# Designing a nanobody against a bacterial nucleotidyltransferase domain protein

The target is a bacterial polymerase beta nucleotidyltransferase domain-containing protein.

Target sequence: MINLDQGHLETVKRILAEHVPEFDVLAFGSRVTETVKEFSDLDLVIMTEEPLPLRRYTRLLNAFSESNLPIKVDVVDWSTTDESFRVIINRGTEVVHSAK

Starting nanobody, numbered sequentially along the chain: QVQLVETGGGLVQAGGSLRLSCAASGRTSSTYSMAWFRQAPGTEREFVALIYPGGLALYADSVKGRFVISRDNDKNMAYLQMNSLKSEDTAIYYCGAAKSKTFRALVRPDGYDYWGQGTQVTVSS

A model of the two together, with the target as the first chain:
Amino acid sequence: MINLDQGHLETVKRILAEHVPEFDVLAFGSRVTETVKEFSDLDLVIMTEEPLPLRRYTRLLNAFSESNLPIKVDVVDWSTTDESFRVIINRGTEVVHSAK
Amino acid sequence: QVQLVETGGGLVQAGGSLRLSCAASGRTSSTYSMAWFRQAPGTEREFVALIYPGGLALYADSVKGRFVISRDNDKNMAYLQMNSLKSEDTAIYYCGAAKSKTFRALVRPDGYDYWGQGTQVTVSS
Repeated sequence: MINLDQGHLETVKRILAEHVPEFDVLAFGSRVTETVKEFSDLDLVIMTEEPLPLRRYTRLLNAFSESNLPIKVDVVDWSTTDESFRVIINRGTEVVHSAK
Repeated sequence: QVQLVETGGGLVQAGGSLRLSCAASGRTSSTYSMAWFRQAPGTEREFVALIYPGGLALYADSVKGRFVISRDNDKNMAYLQMNSLKSEDTAIYYCGAAKSKTFRALVRPDGYDYWGQGTQVTVSS
């Protein structure tokens, strides 16, 4: 379960479906592992096999920045992560968006 | 084609641990998702855990924190480490392999291209 307001989660899902519909996107970090504070960032990972093109990544970040979400959304590209960071991600994940 | 063979099942007391292995014949490592499902008598085959080609793992809520899926692409193996076992974990455990990489497909039995024959896990009190 993702510890986030239901309306904010729906905004996140809508933005993901618009910008990266073909990728699974997972939440990880404090909002999944029960260490969340009220204002903690939302950490997302896009399950890419190759780096997401910079224009797509930038448009996604801008969409989150321009939204009315009261928290920062950090977006990670799975294909660019190293093994030590993948261990951190694998501590706990929840699906936010399923690829179409 | 791909054949999957599960090993490691058996009888274990509640609170115990078991490690299942799934050996794949053929070359499935870098492009296939791997998963474990289970089926108890009188139930449908249910999702337990999956691991993407790149190594990210997802779990059913009922097993989170207790089970760990992993893979060794060089050996064409997938593993399920099962800790803190409960009687409700008693089932036949099946290894599946799928070309699909989407969560929506990978949590359903019909999303898989290949299945093993299953291995029985029995958890006694």

Every structure and binding outcome described here comes from a prediction model, and none has been measured.

1. The first design changes the nanobody's CDR3 loop with Lys101 to Leu, Phe103 to Leu and Val107 to Thr. Computed binding goes down sharply. In the starting design, Lys101 forms a salt bridge with the target's Glu49, while Phe103 makes a backbone hydrogen bond to target Asp24 and rests against target Val95. Val107 has no lasting contact. The variant cannot be placed reliably, so the lost salt bridge is only one possible cause. The starting design remains the incumbent, the best so far and the basis for the next change.

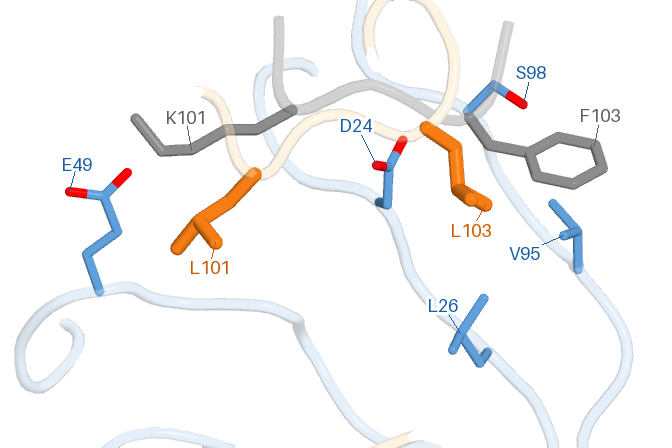
Phe103 to Leu and Lys101 to Leu, with old side chains in gray, new ones in orange and target residues, including Asp24, Glu49 and Val95, in blue. Throughout, dashed lines are the polar contacts of just the one model drawn; the text goes by what most predictions agree on, which may be fewer bonds.

2. Gly54 to Ser, in CDR2, gives a much poorer predicted binder. The backbone of Gly54 hydrogen-bonds to the target's Arg86, and with serine there the model finds no convincing complex. Glycine fits tight spaces and adopts backbone angles that other residues resist, and this loop may depend on either property.

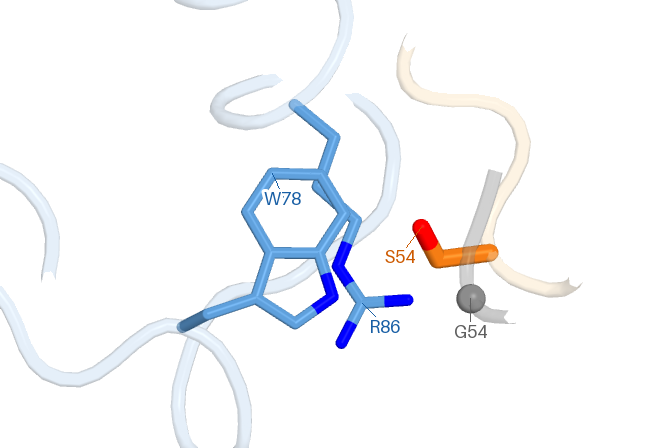
Gly54 to Ser beside target Trp78 and Arg86.

3. Thr102 to Asp, Phe103 to Val and Arg104 to Lys are together expected to enhance affinity. Val103 keeps the backbone hydrogen bond to target Asp24 and now packs against the target's Asp24 and Ser98 as well as Val95. Asp102 trades contact with target Ala99 for a hydrogen bond to Ser98, though it sits near the like charge of Asp24. Where Arg104 bonded to the target backbone at Ser98 and Ala99, Lys104 uses its own backbone to bond to Ser98. In CDR2, Leu56 and Leu58 leave target Leu26, and Leu56 picks up target Thr93. The compact valine may help the loop settle, but its effect is not isolated. All three changes carry forward.

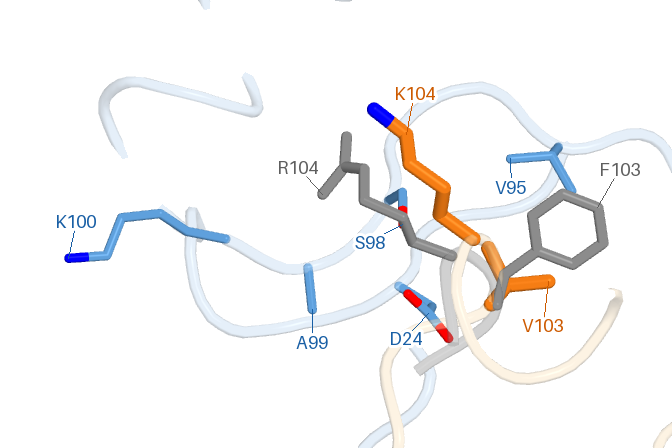
Phe103 to Val and Arg104 to Lys, with target Asp24, Val95, Ser98 and Ala99.

4. Thr31 to Asp in CDR1 is combined with Lys101 to Tyr and Val103 to Phe. Computed binding falls steeply. Thr31 has no steady partner, but tyrosine removes the charge that pairs with target Glu49, and phenylalanine puts a ring where valine fits against target Asp24, Val95 and Ser98. No dependable structure emerges to show which matters most.

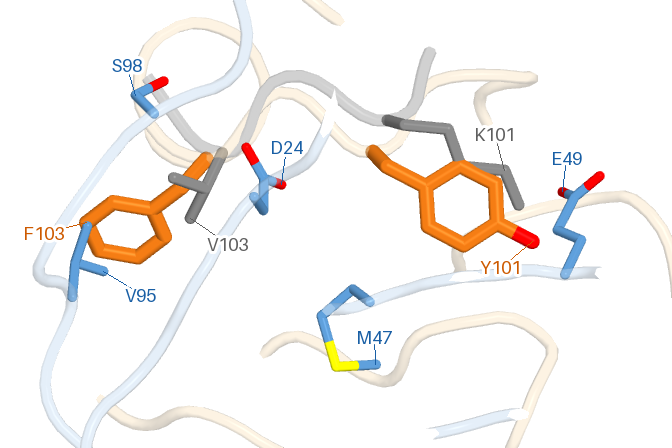
Val103 to Phe and Lys101 to Tyr, overlaid on the earlier pose near target Asp24, Glu49 and Val95.

5. Tyr52 to Ile, on its own, is expected to reduce affinity greatly. Tyr52 hydrogen-bonds to the target's Asp24 and lies against both that residue and target Met47. Isoleucine is hydrophobic too, but has neither the reach nor the hydroxyl, which may be why the variant finds no clear binding position.

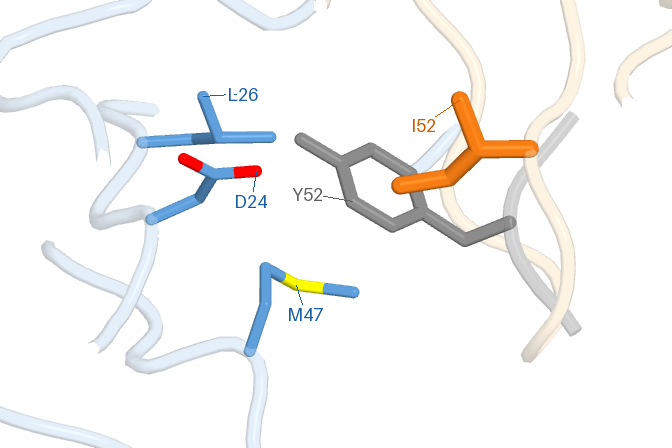
Tyr52 to Ile among target Asp24, Leu26 and Met47.

6. The design with Gly55 to Asn, Leu56 to Phe and Ala57 to Ser is a far poorer predicted binder. In the incumbent, Leu56 nestles against the target's Met47, Trp78 and Thr93. Both of its neighbors make backbone hydrogen bonds to target Asn90, and Ala57 also bonds to Thr93. Enlarging all three side chains could crowd this close-fitting stretch, though the new complex is too uncertain to confirm that.

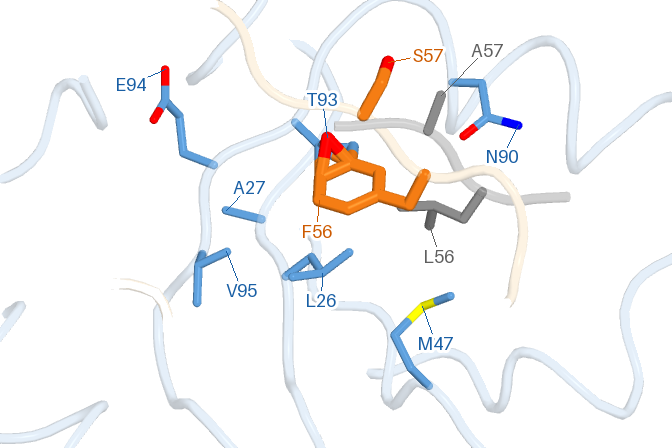
Leu56 to Phe and Ala57 to Ser, with target Leu26, Met47, Asn90 and Thr93.

7. With Tyr52 to Leu, Gly54 to Arg and Lys101 to Arg, computed binding drops a long way. The original residues bond to the target's Asp24, Arg86 and Glu49, respectively, and their replacements cannot be located with confidence. Position 101 keeps its charge, so the likelier causes are the lost tyrosine and a bulky positive side chain near Arg86.

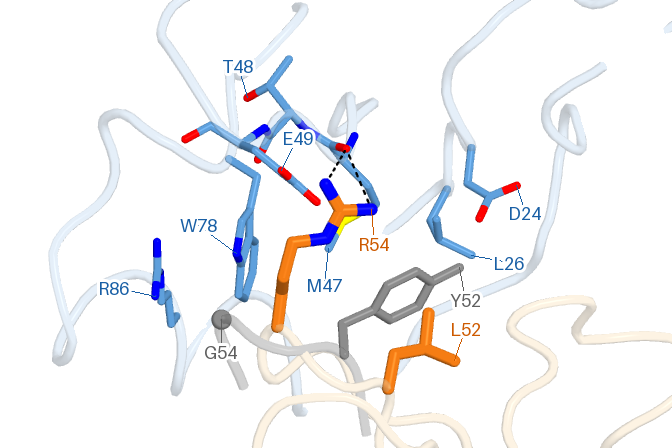
Gly54 to Arg and Tyr52 to Leu near target Asp24, Met47, Trp78 and Arg86.

8. Leu58 to Ile, Ser100 to Thr and Asp102 to Ser make a better predicted binder. Leu58 leaned on target Val95, whereas Ile58 meets target Leu26. Thr100 just grazes target Glu49, where serine had no stable contact. Ser102 gives up the hydrogen bond to target Ser98 and rests on target Ala99, and the negative charge beside target Asp24 is gone. Less repulsion and a different hydrophobic fit could both contribute. This design becomes the incumbent.

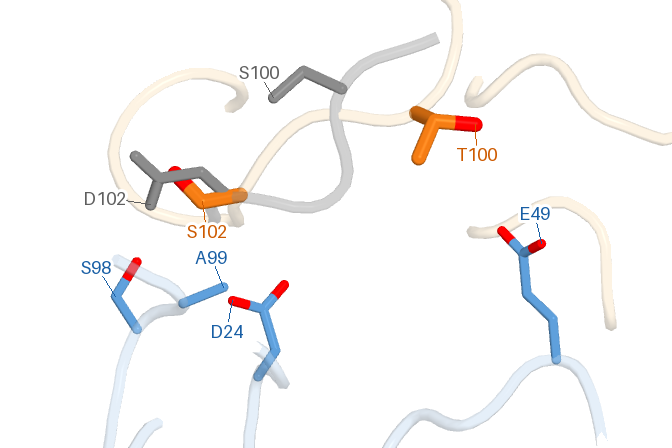
Asp102 to Ser and Ser100 to Thr, with target Asp24, Glu49, Ser98 and Ala99.

9. Tyr52 to Ile is now made in the new incumbent, and computed binding goes down heavily. Tyrosine was still bonding to target Asp24 and touching target Met47, and without it the model cannot settle on a complex. The same result in two backgrounds suggests that these contacts are central.

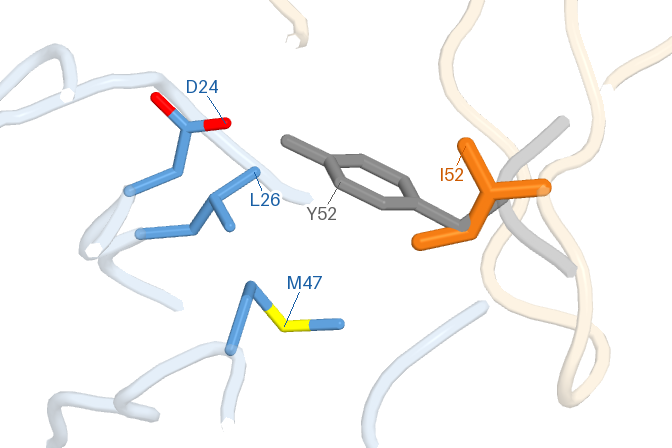
Tyr52 to Ile next to target Asp24, Leu26 and Met47.

10. Leu56 to Met is expected to reduce affinity by a wide margin. Methionine keeps leucine's contacts with the target's Met47, Trp78 and Thr93 and also reaches target Leu26 and Ile89, so the contacts alone do not explain the loss. The patch may prefer a branched side chain to a flexible one that costs more to hold still.

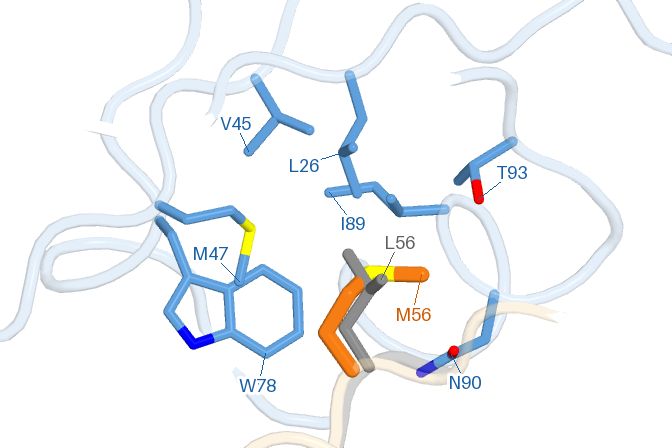
Leu56 to Met amid target Leu26, Met47, Trp78, Ile89 and Thr93.

11. Changing Val103 to Pro yields a much poorer predicted binder. Valine makes a backbone hydrogen bond to target Asp24 and packs there and against target Val95 and Ser98. Proline has no backbone NH and restricts the chain's shape, so it may break that bond or bend the loop. The prediction offers no trustworthy arrangement to check.

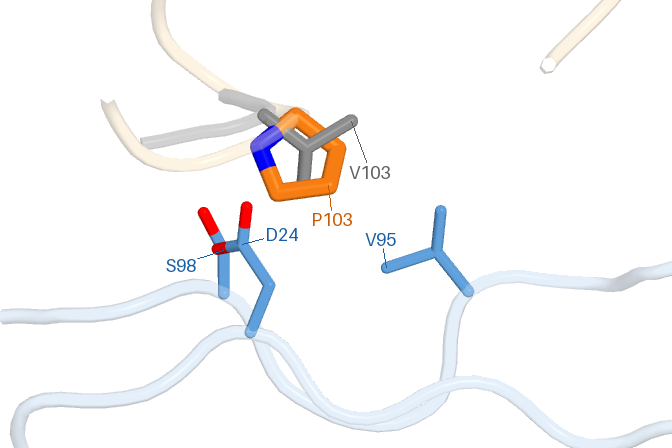
Val103 to Pro, superimposed on the earlier pose with target Asp24, Val95 and Ser98.

12. Gly54 to Tyr, Ser102 to Lys and Val103 to Asn send computed binding far down. The changes remove the glycine bonded to target Arg86, put a long charged side chain where serine met target Ala99, and make the residue facing target Val95 polar. The binding mode is unresolved, and any of these could be responsible.

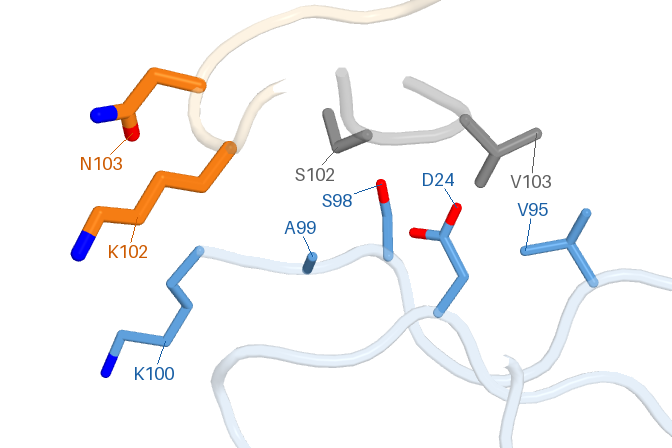
Val103 to Asn and Ser102 to Lys, laid over the earlier pose by target Asp24, Val95, Ser98 and Ala99.

13. Thr100 to His is the only change here, and computed binding goes up. Threonine brushed the target's Glu49, while histidine makes no consistent contact with the target, so direct contacts do not account for the gain. An effect on the shape of CDR3 is possible. His100 joins the incumbent.

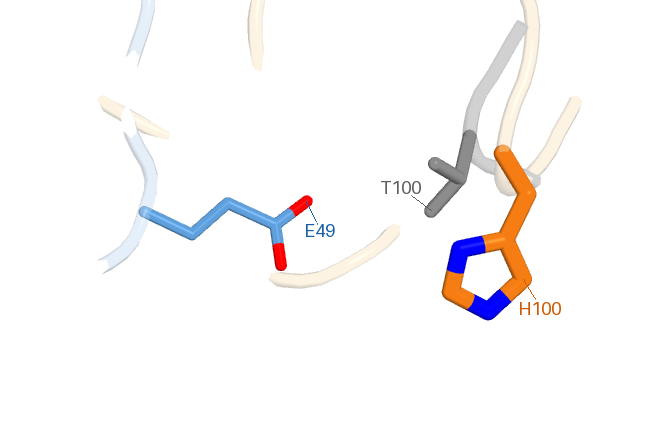
Thr100 to His, shown with target Glu49.

14. Ile58 to Leu, Ser102 to Asn and Val103 to Phe are expected to reduce affinity severely. Leu58 keeps target Leu26 and adds target Thr93 and Val95. Asn102 gains a hydrogen bond to the backbone of target Ala99, and the unchanged Lys104 now presses against target Ser98. Phe103 retains the backbone bond to target Asp24 and the contact with Val95, but loses valine's packing against Asp24 and Ser98. That loss may outweigh the gains, in keeping with design 3, although the changes cannot be separated.

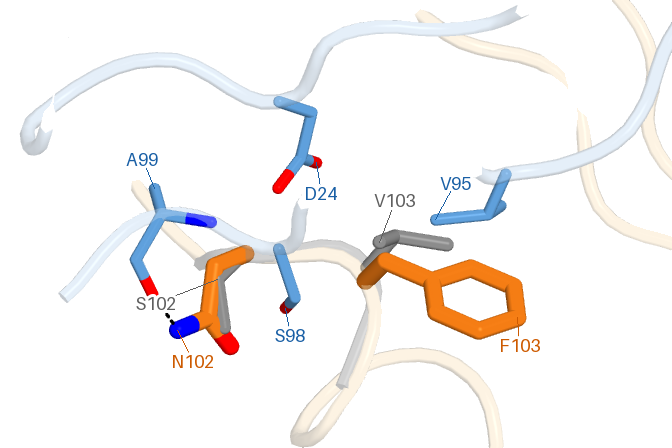
Val103 to Phe and Ser102 to Asn against target Asp24, Val95, Ser98 and Ala99.

15. Combining Tyr52 to Asn, Val103 to Pro and Lys104 to Arg produces a far poorer predicted binder. Tyr52 and Val103 both hydrogen-bond to target Asp24, and Lys104 bonds to target Ser98. No credible complex remains, plausibly because the hold on Asp24 is disturbed from both loops. Proline alone was enough for a large drop in design 11.

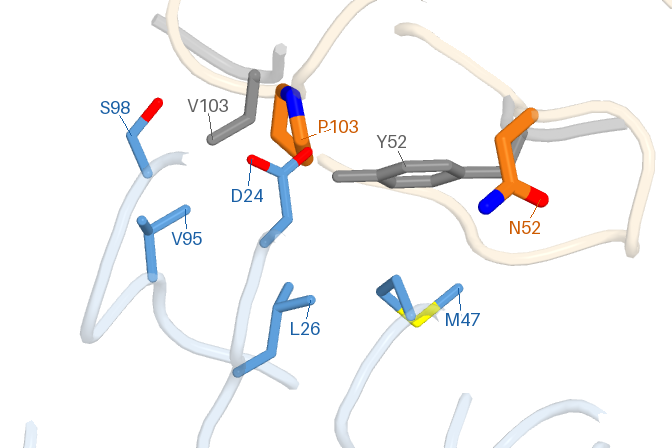
Val103 to Pro and Tyr52 to Asn, set on the earlier pose with target Asp24, Met47 and Val95.

16. After Gly54 to Thr, Ala57 to Asp and Lys104 to Phe, computed binding goes down steeply. The old residues bond through their backbones to the target's Arg86, Asn90 and Ser98, respectively. A new side chain can still upset such a bond by shifting the main chain, which may happen here, though the variant's placement is uncertain.

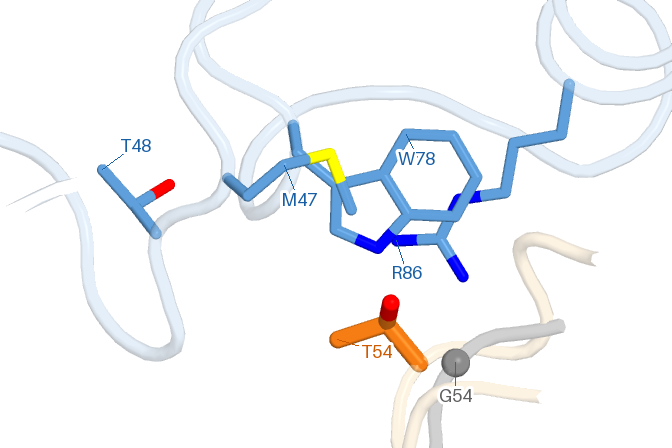
Gly54 to Thr near target Met47, Thr48, Trp78 and Arg86.

17. Ile58 to Pro is expected to reduce affinity greatly. Isoleucine packs against target Leu26, whereas proline only skims that residue and target Thr93. The thinner contact is a likely cause, and proline may also distort the backbone next to the nanobody's Ala57.

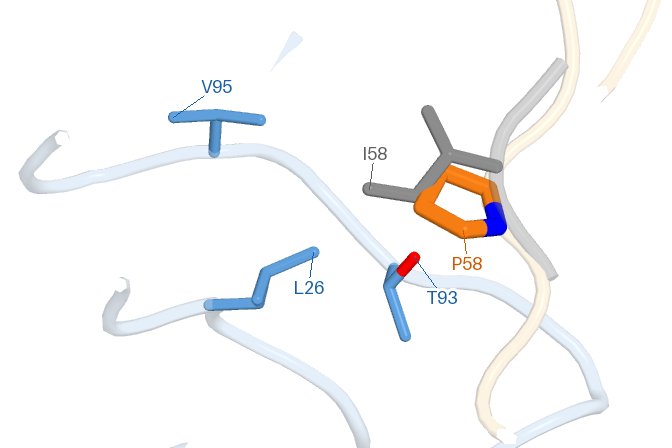
Ile58 to Pro beside target Leu26, Thr93 and Val95.

18. Gly55 to Leu, Leu56 to Asp and Ala57 to Trp give a much poorer predicted binder. Aspartate brings a charge to the position facing the target's largely hydrophobic Met47, Trp78 and Thr93 patch, and bulky residues replace the small ones bonded to target Asn90. The model finds no reliable fit, perhaps because of both crowding and the cost of burying a charge.

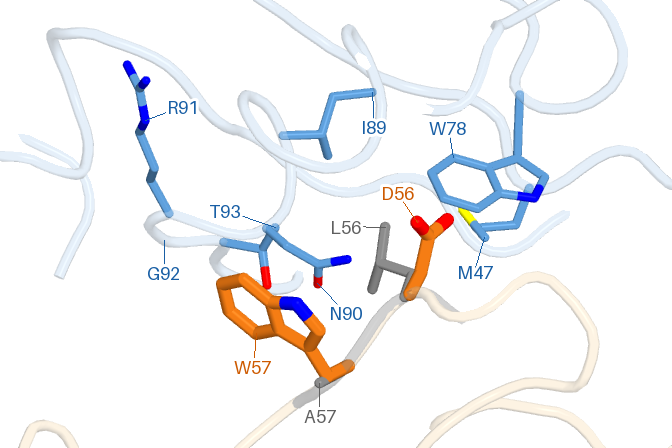
Leu56 to Asp and Ala57 to Trp, overlaid on the earlier pose with target Met47, Trp78, Asn90 and Thr93.

The best overall is design 13, a far better predicted binder than the start, with a confidently modelled interface. Its net changes are Leu58 to Ile, Ser100 to His, Thr102 to Ser, Phe103 to Val and Arg104 to Lys.

Final sequence: QVQLVETGGGLVQAGGSLRLSCAASGRTSSTYSMAWFRQAPGTEREFVALIYPGGLAIYADSVKGRFVISRDNDKNMAYLQMNSLKSEDTAIYYCGAAKHKSVKALVRPDGYDYWGQGTQVTVSS

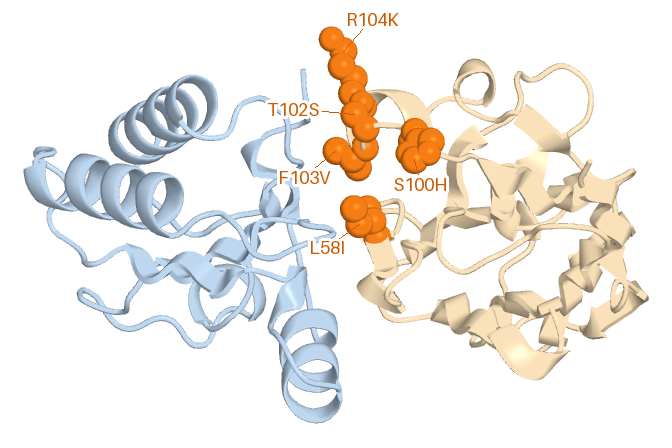
The final complex, with the target in pale blue, the nanobody in pale orange and the side chains that differ from the start as orange spheres.

Against this target, the predictions favor keeping the core of CDR2. That means Tyr52 for the target's Asp24 and Met47, Leu56 for the patch around target Met47 and Trp78, and small residues at Gly54, Gly55 and Ala57 for backbone bonds to target Arg86 and Asn90. A branched hydrophobic residue at 58 suits target Leu26.

In CDR3, the favored combination is histidine at 100, a small neutral serine at 102, a compact valine at 103 against target Asp24, Val95 and Ser98, and lysine at 104. Of these, only histidine's gain is shown on its own. Lys101 and the framework's Lys64 offer charge partners for target Glu49 and Glu94, but neither is tested alone, and only the Lys64 salt bridge appears in the final interface.

The predictions disfavor replacing Tyr52 or Gly54, methionine at 56, proline at 58 or 103, and combinations that add bulk across 55 to 57. They also give no reason to chase extra contacts, since a side chain can touch more of the target while computed binding goes down.